Redesigning a minibinder for a Caproiciproducens nucleoside-triphosphatase

The surface this binder covers is formed mainly by two helices of a nucleoside-triphosphatase from Caproiciproducens. It mixes tyrosine, leucine and methionine side chains with acidic residues and a few lysines. The 64-residue minibinder lays two helices of its own against it.

Target sequence: MITMITGDINCGKTTAFIEIYKKNRRGDGFALPKFFISGKPAGQNIMRLSTAEQKIFSFTDGFEYKRQSVSFRYKNYHFTETGLTFAYEIADEIMKKNINPVYIDEIGPVEIMKKGFYPVILSMLDLKRDLFLVVRSSCYNDVVNLFQITPDHIIAL

Starting binder: MKLTKMEKAMLKLLRKLLERLESKVDSGDPKEAKRAARVFEVNLEDFIEALRKQIEEEIRRARQ

Predicted structure:
Amino acid sequence: MITMITGDINCGKTTAFIEIYKKNRRGDGFALPKFFISGKPAGQNIMRLSTAEQKIFSFTDGFEYKRQSVSFRYKNYHFTETGLTFAYEIADEIMKKNINPVYIDEIGPVEIMKKGFYPVILSMLDLKRDLFLVVRSSCYNDVVNLFQITPDHIIAL
Amino acid sequence: MKLTKMEKAMLKLLRKLLERLESKVDSGDPKEAKRAARVFEVNLEDFIEALRKQIEEEIRRARQ
């Protein structure tokens, strides 16, 4: 079973996603809560849902929030090795412990370019797990085509 | 020179995906084997790219 939570940027997708996890009380995965500096978007953390542990995942140009090793860039954002490492560690635990459902926030332009969470998402789809996926509305058709999936449920925000 | 934390995490996942690929080939379901092979290939390419970038950076530092 695949459930997609869709919406535009800043429509509260991550908040809705976390509330769904809390209501279900099962499974694991990660969310990408945003952080702001001086009222301006500065980046995202990656948060493991089962533990609430967070790592810096992305930050914008002009902010050196903390010294971070950068894995790749997309537009004005730098994506950290620390954040990607955490995602891979979570995926490993999901496979090791047969965790279900699996929660992934977010699939967007980065994943469409086969970066970010693309390898992790493919791995979870191959395991045929129940999935809760946050998908940016503008990317919906591309995501469906790229991963060759049809959601069983859509929660449009 | 040694593997980064990210590369170690990628490699750990890659080992599980390889075992899964072997299992799917042995099961005799070609569609499942094809999918498992694609998933392994994508993850392997991701790991190799990370490793190549690390090696190139190390070589560049050694020239400075």

Every structure and outcome here is computed, with a prediction rather than a laboratory measurement deciding each verdict. Each variant is made from the baseline, the best design so far, and compared with it. Residues numbered up to 64 belong to the binder, and all higher numbers belong to the target.

1. Q: Do Arg20→Val and Arg35→Ser affect how the binder binds the target? A: They seem to: predicted binding weakens sharply. In the starting design, both arginines form salt bridges with the target's Asp126, and Arg20 also hydrogen-bonds to its backbone. The variant cannot be placed reliably, plausibly because neither short, neutral side chain can take over those bonds.

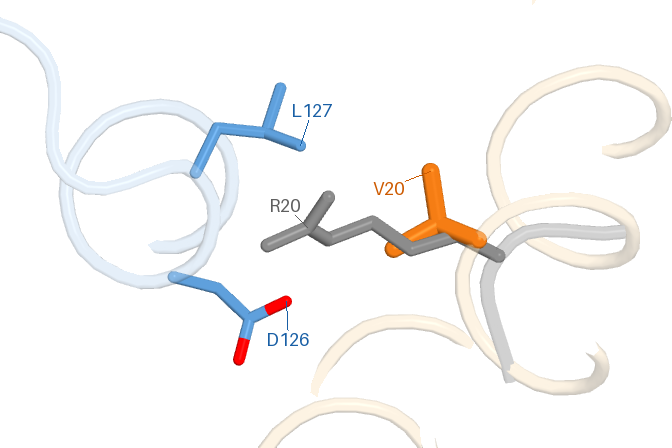
Arg20→Val beside target Asp126 and Leu127, with the old side chain gray, the new one orange and target residues blue. These views use one predicted model apiece and draw its polar contacts as dashes; the text counts only contacts that most of the models share.

2. Q: Does the variant with Glu32→Ile, Val39→Arg, Val42→Leu and Glu49→Tyr lose affinity? A: Yes, much of the predicted affinity is lost. No dependable bound structure emerges. In the baseline, Glu32 pairs with target Lys128 and both valines rest against Leu122. A long, charged arginine may fit poorly where Val39 sits, though any of the replacements could contribute.

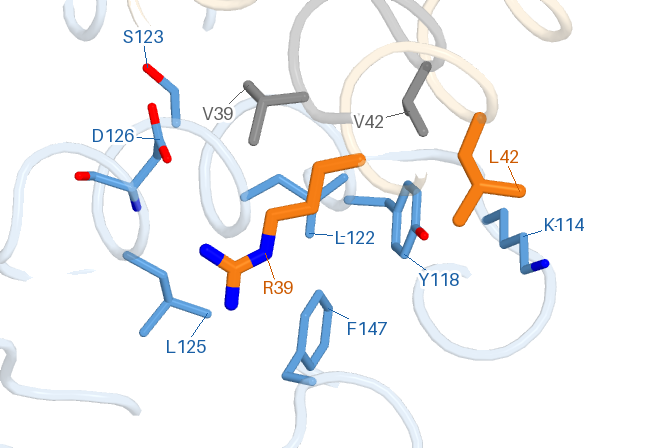
Val39→Arg and Val42→Leu near target Tyr118, Leu122, Ser123 and Asp126.

3. Q: Would Met6→Leu with Leu13→Ile count as affinity-maturing? A: Yes, the pair matures predicted affinity and enters the baseline. On the binder's first helix, position 6 trades contact with target Glu81 for packing against Thr85 and Tyr88. Ile13 keeps Tyr88, Ala91 and Met95 and adds Asp92. Better hydrophobic fit may outweigh the loss of Lys12's salt bridge and a hydrogen bond from Asn43.

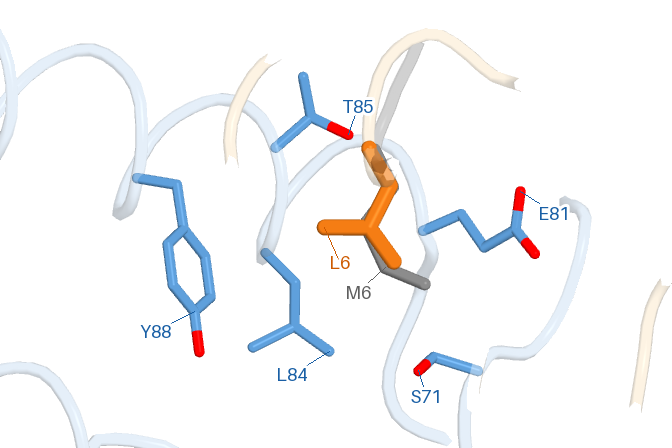
Met6→Leu among target Glu81, Leu84, Thr85 and Tyr88.

4. Q: Do Lys5→Leu, Ala9→Asp, Lys12→Arg and Arg20→Asn alter binding? A: Apparently so: modelled binding weakens. Arg12 gains a salt bridge to target Asp92, but Asp9 puts a negative charge beside that same acid, which probably repels it. Position 20 and Lys16 also lose their salt bridges, and Leu6 loses contact with target Leu84.

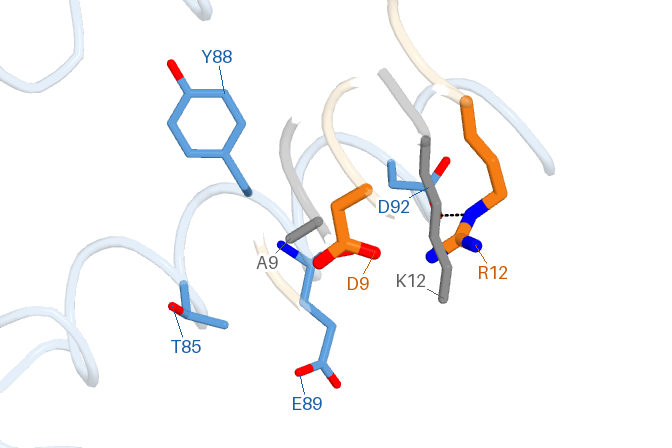
Ala9→Asp and Lys12→Arg with target Thr85, Tyr88, Glu89 and Asp92.

5. Q: Does the Ala9→Asn, Lys53→Glu variant lose affinity? A: Yes, computed affinity falls. Asn9 engages target Thr85, Tyr88 and Glu89, which alanine only brushes, while Glu53 gives up lysine's hydrogen bond to the Ser71 backbone. That lost bond, or crowding at position 9, could be responsible.

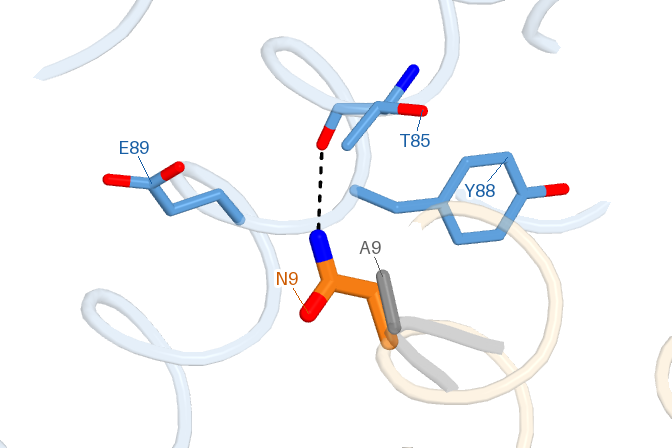
Ala9→Asn beside target Thr85, Tyr88 and Glu89.

6. Q: Would Lys5→Arg, Lys12→Arg and Arg20→His mature affinity? A: Yes, predicted affinity rises, and all three join the baseline. Arg5 and Arg12 form new salt bridges with target Glu89 and Asp92, respectively. His20 hydrogen-bonds to the Asp126 side chain in place of the old salt bridge and keeps the backbone bond. Arginine's reach probably suits the two acids, though no replacement is tested alone.

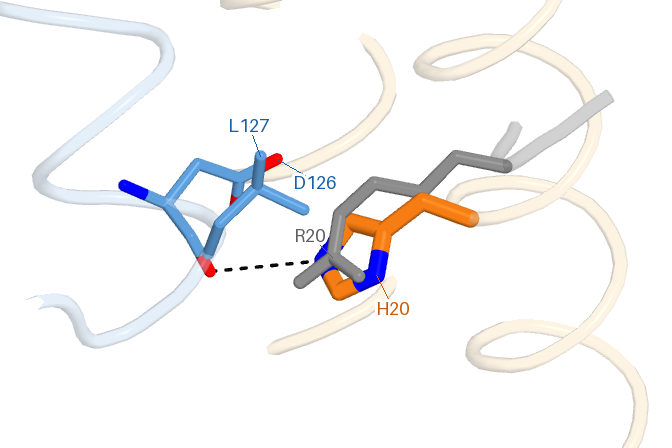
Arg20→His with target Asp126 and Leu127.

7. Q: Do Arg38→Phe, Ile59→Arg and Arg63→Gly affect binding? A: They don't appear to: predicted binding is about the same, so the baseline stands. Phe38 removes a positive charge near target Lys114 and settles against Leu122, but Ile13 loses contact with Tyr88, perhaps cancelling any benefit. Positions 59 and 63 make no lasting target contact in either design.

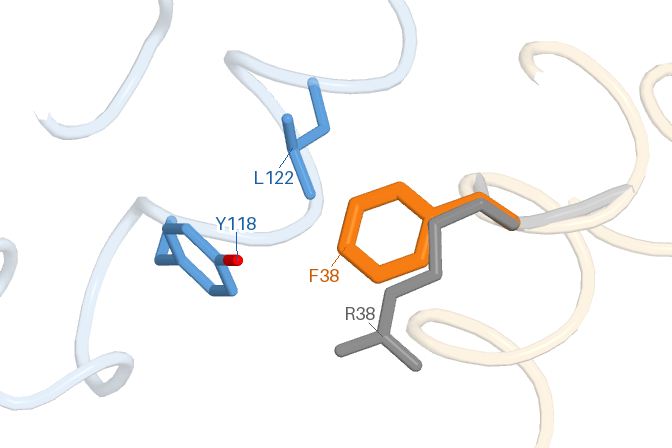
Arg38→Phe near target Tyr118 and Leu122.

8. Q: Does the Thr4→Ser, Glu32→Val variant lose affinity? A: Yes, it is predicted to. Either residue at loop position 4 merely grazes target Glu81. Val32 cannot keep glutamate's salt bridge to Lys128, and His20 loses its hydrogen bond to the Asp126 backbone. Together, these losses may loosen this end of the interface.

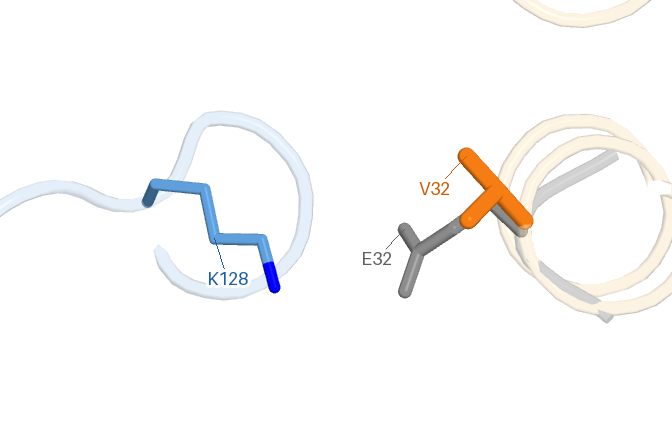
Glu32→Val and target Lys128.

9. Q: Would Leu6→Phe, Leu17→Phe, Arg35→Lys and Ala36→Val be an affinity-maturing set? A: No, they severely erode modelled affinity. Phe6 keeps leucine's partners, and Lys35 and Val36 hardly reach target Asp126. Phe17 spreads beyond Ser123 to Met95, Asp126 and Leu127, while His20 loses Leu127 and its backbone hydrogen bond, and Ile13 loses Tyr88. The rings may be displacing their neighbours.

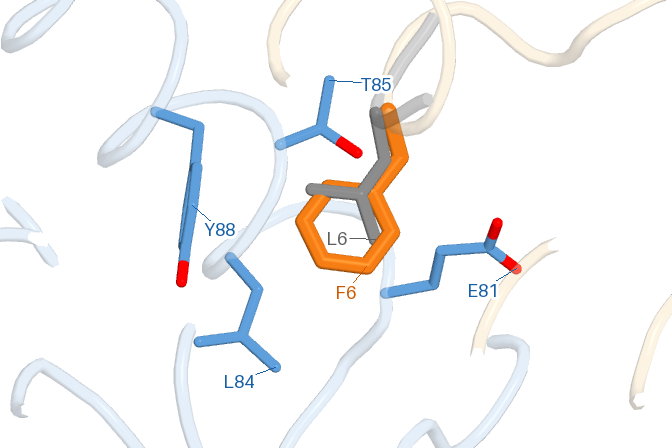
Leu6→Phe among target Glu81, Leu84, Thr85 and Tyr88.

10. Q: Do Ala9→Tyr, Glu32→Asn and Asn43→Asp change binding? A: They seem to: computed binding is far weaker. Tyr9 touches more of the target than alanine does, but Asn32 lacks the Lys128 salt bridge. Asp43 keeps its bond to Ser123 yet lets go of Pro119, probably because aspartate cannot donate asparagine's hydrogen bond to that backbone carbonyl.

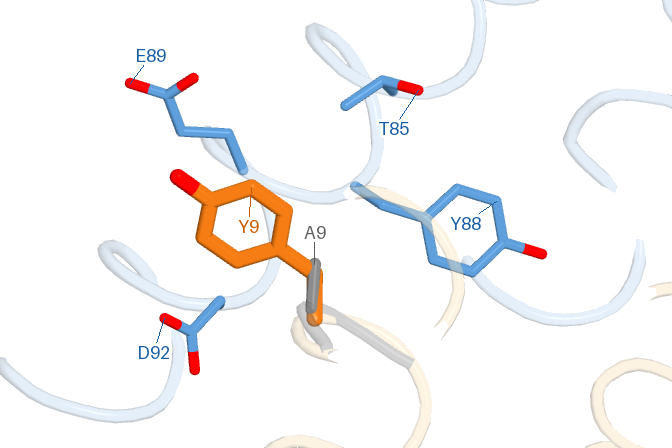
Ala9→Tyr with target Thr85, Tyr88, Glu89 and Asp92.

11. Q: Does the variant carrying Arg5→Glu, Leu6→Met, Glu32→Gln and Val39→Glu lose affinity? A: Yes, the predicted loss is large. With no trustworthy model of the complex, only the old contacts offer clues. The replacements remove the charged partners of target Glu89 and Lys128 and would put acids beside Glu89 and Asp126, making repulsion a reasonable suspect.

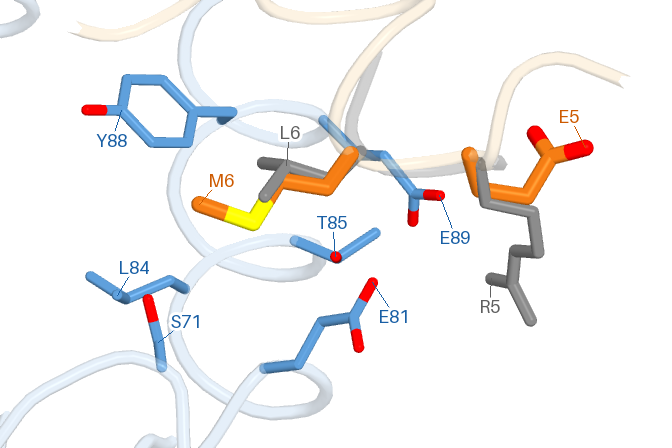
Leu6→Met and Arg5→Glu near target Leu84, Thr85, Tyr88 and Glu89.

12. Q: Would Ile13→Val, Lys16→Ile, His20→Tyr and Ser27→Ala mature affinity? A: No, expected affinity drops steeply. The shorter Val13 no longer reaches target Tyr88 or Ala91, and Tyr20 loses the hydrogen bond to the Asp126 side chain. Either could matter. Ile16 adds contact with Lys96, while position 27 stays off the interface.

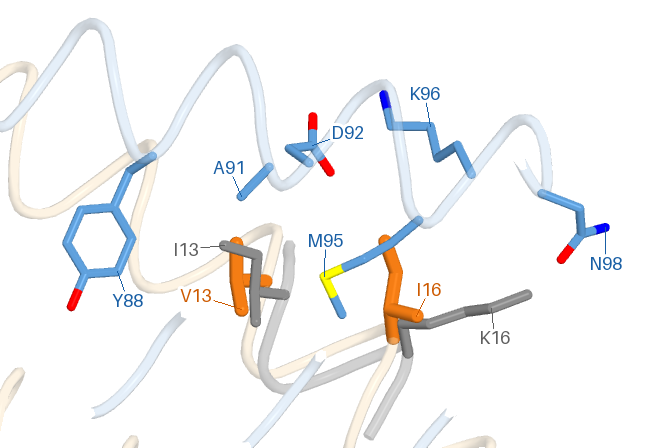
Ile13→Val and Lys16→Ile with target Tyr88, Ala91, Asp92, Met95 and Lys96.

13. Q: Do Arg5→Asn, Arg12→Leu, Glu32→Pro and Arg35→Phe influence binding? A: It seems so: predicted binding weakens greatly. The binder's placement becomes uncertain. The side chains that form salt bridges with target Glu89, Asp92 and Lys128 all disappear at once, a likely cost, and proline may also disturb the binder's second helix.

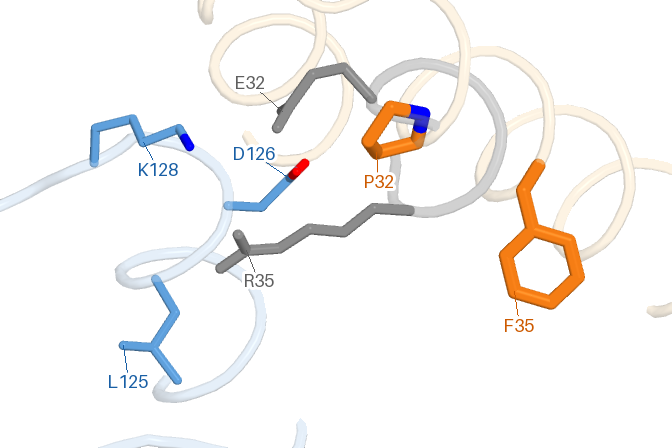
Arg35→Phe and Glu32→Pro, overlaid on the baseline's pose, near target Leu125, Asp126 and Lys128.

14. Q: Does the variant with Lys16→Ile, Glu32→Gly, Arg52→Gln and Arg63→Gly lose affinity? A: No, predicted affinity is roughly preserved, and the baseline is unchanged. Ile16 adds contact with target Lys96, and Glu49 finds a salt bridge to Lys115. These gains may offset losing the Lys128 salt bridge and Ile13's contact with Tyr88. Positions 52 and 63 have no steady partners.

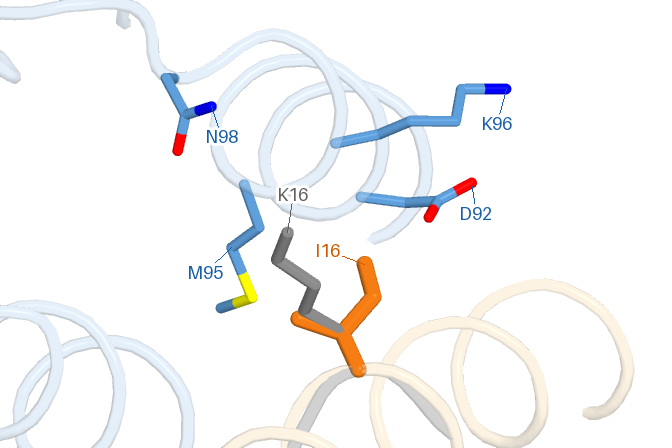
Lys16→Ile beside target Asp92, Met95, Lys96 and Asn98.

15. Q: Would Lys16→Met, Glu32→Asp, Ala36→Asn and Lys53→Thr qualify as affinity-maturing? A: No, they erode computed affinity. Met16 extends its packing to target Asp92 and Lys96, and Asn36 hydrogen-bonds to Asp126. However, the shorter Asp32 and Thr53 lose Lys128 and Ser71, Ile13 leaves Tyr88, and His20 drops a bond to Asp126. The losses presumably outweigh the gains.

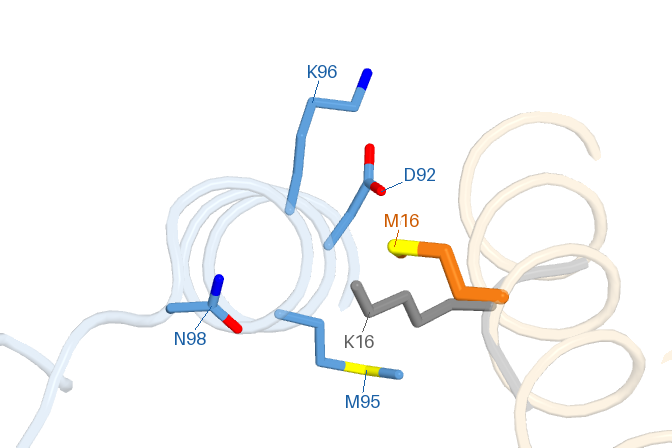
Lys16→Met beside target Asp92, Met95, Lys96 and Asn98.

16. Q: Do Leu11→Ile, Lys16→Ile, Arg38→Phe and Asp46→Ala affect binding? A: They seem to: predicted binding improves, and all four are kept. Ile16 lies against target Met95 and Lys96, and Phe38 against Leu122, each replacing a positive charge near a target lysine. Ala46 gives up a hydrogen bond to Tyr88, and position 11 stays off the interface. Unlike in variants 7 and 14, Ile13 keeps hold of Tyr88, which may let the new packing pay off, but no single replacement can claim the gain.

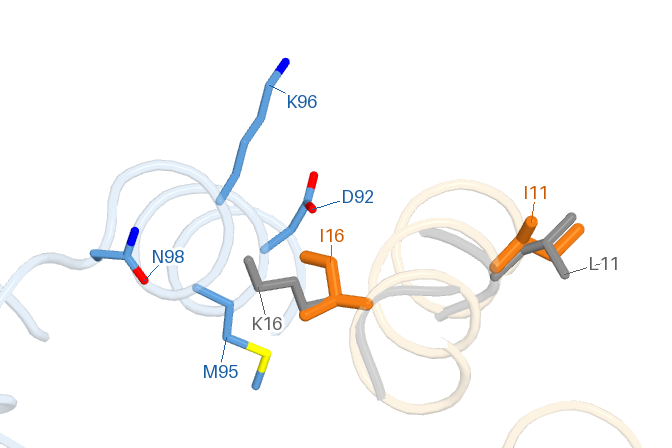
Lys16→Ile and Leu11→Ile with target Asp92, Met95, Lys96 and Asn98.

Variant 16 is the best design overall, combining its replacements with those of variants 3 and 6. Its interface is confidently modelled, and it is predicted to bind far better than the starting design.

Final binder: MKLTRLEKAMIRILRILLEHLESKVDSGDPKEAKRAAFVFEVNLEAFIEALRKQIEEEIRRARQ

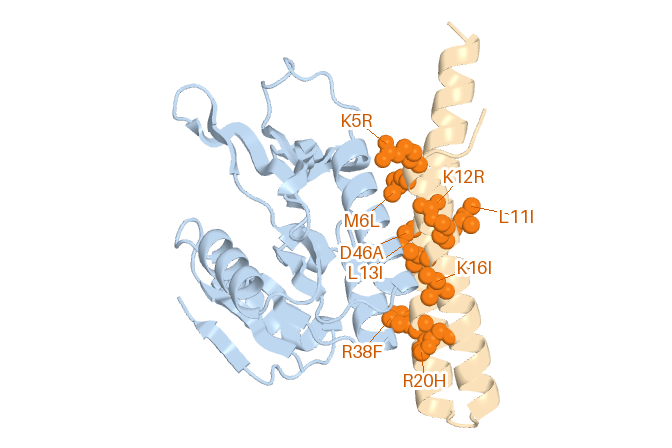
The final complex, with the target pale blue, the binder pale orange and side chains that differ from the start as orange spheres.

Because replacements always come in groups, the lessons for single positions are inferences. On the binder's first helix, the predictions favor nonaromatic, hydrophobic side chains along the target's Leu84, Tyr88, Ala91 and Met95: Leu6, Met10, Ile13 and Ile16, with a small alanine at 9. Beside that strip, they favor arginines at 5 and 12 for Glu89 and Asp92, and a histidine at 20 that bonds to both the backbone and side chain of Asp126.

On the second helix, they favor Phe38, Val39 and Val42 around target Leu122, with Asn43 hydrogen-bonding to Pro119 and Ser123, and Lys53 reaching the backbone of Val70 and Ser71. Glu32's salt bridge to Lys128 looks useful, although one variant does without it at no net cost.

The predictions argue against larger residues at 9, charges at 39, acids facing the target's acids, a shorter side chain at 13, and phenylalanines at 6 and 17 together. Every variant that replaces Arg35 also fares badly, although its final contacts don't explain why. Extra contacts tend to be favored only when the existing hold on Tyr88 and Asp126 survives.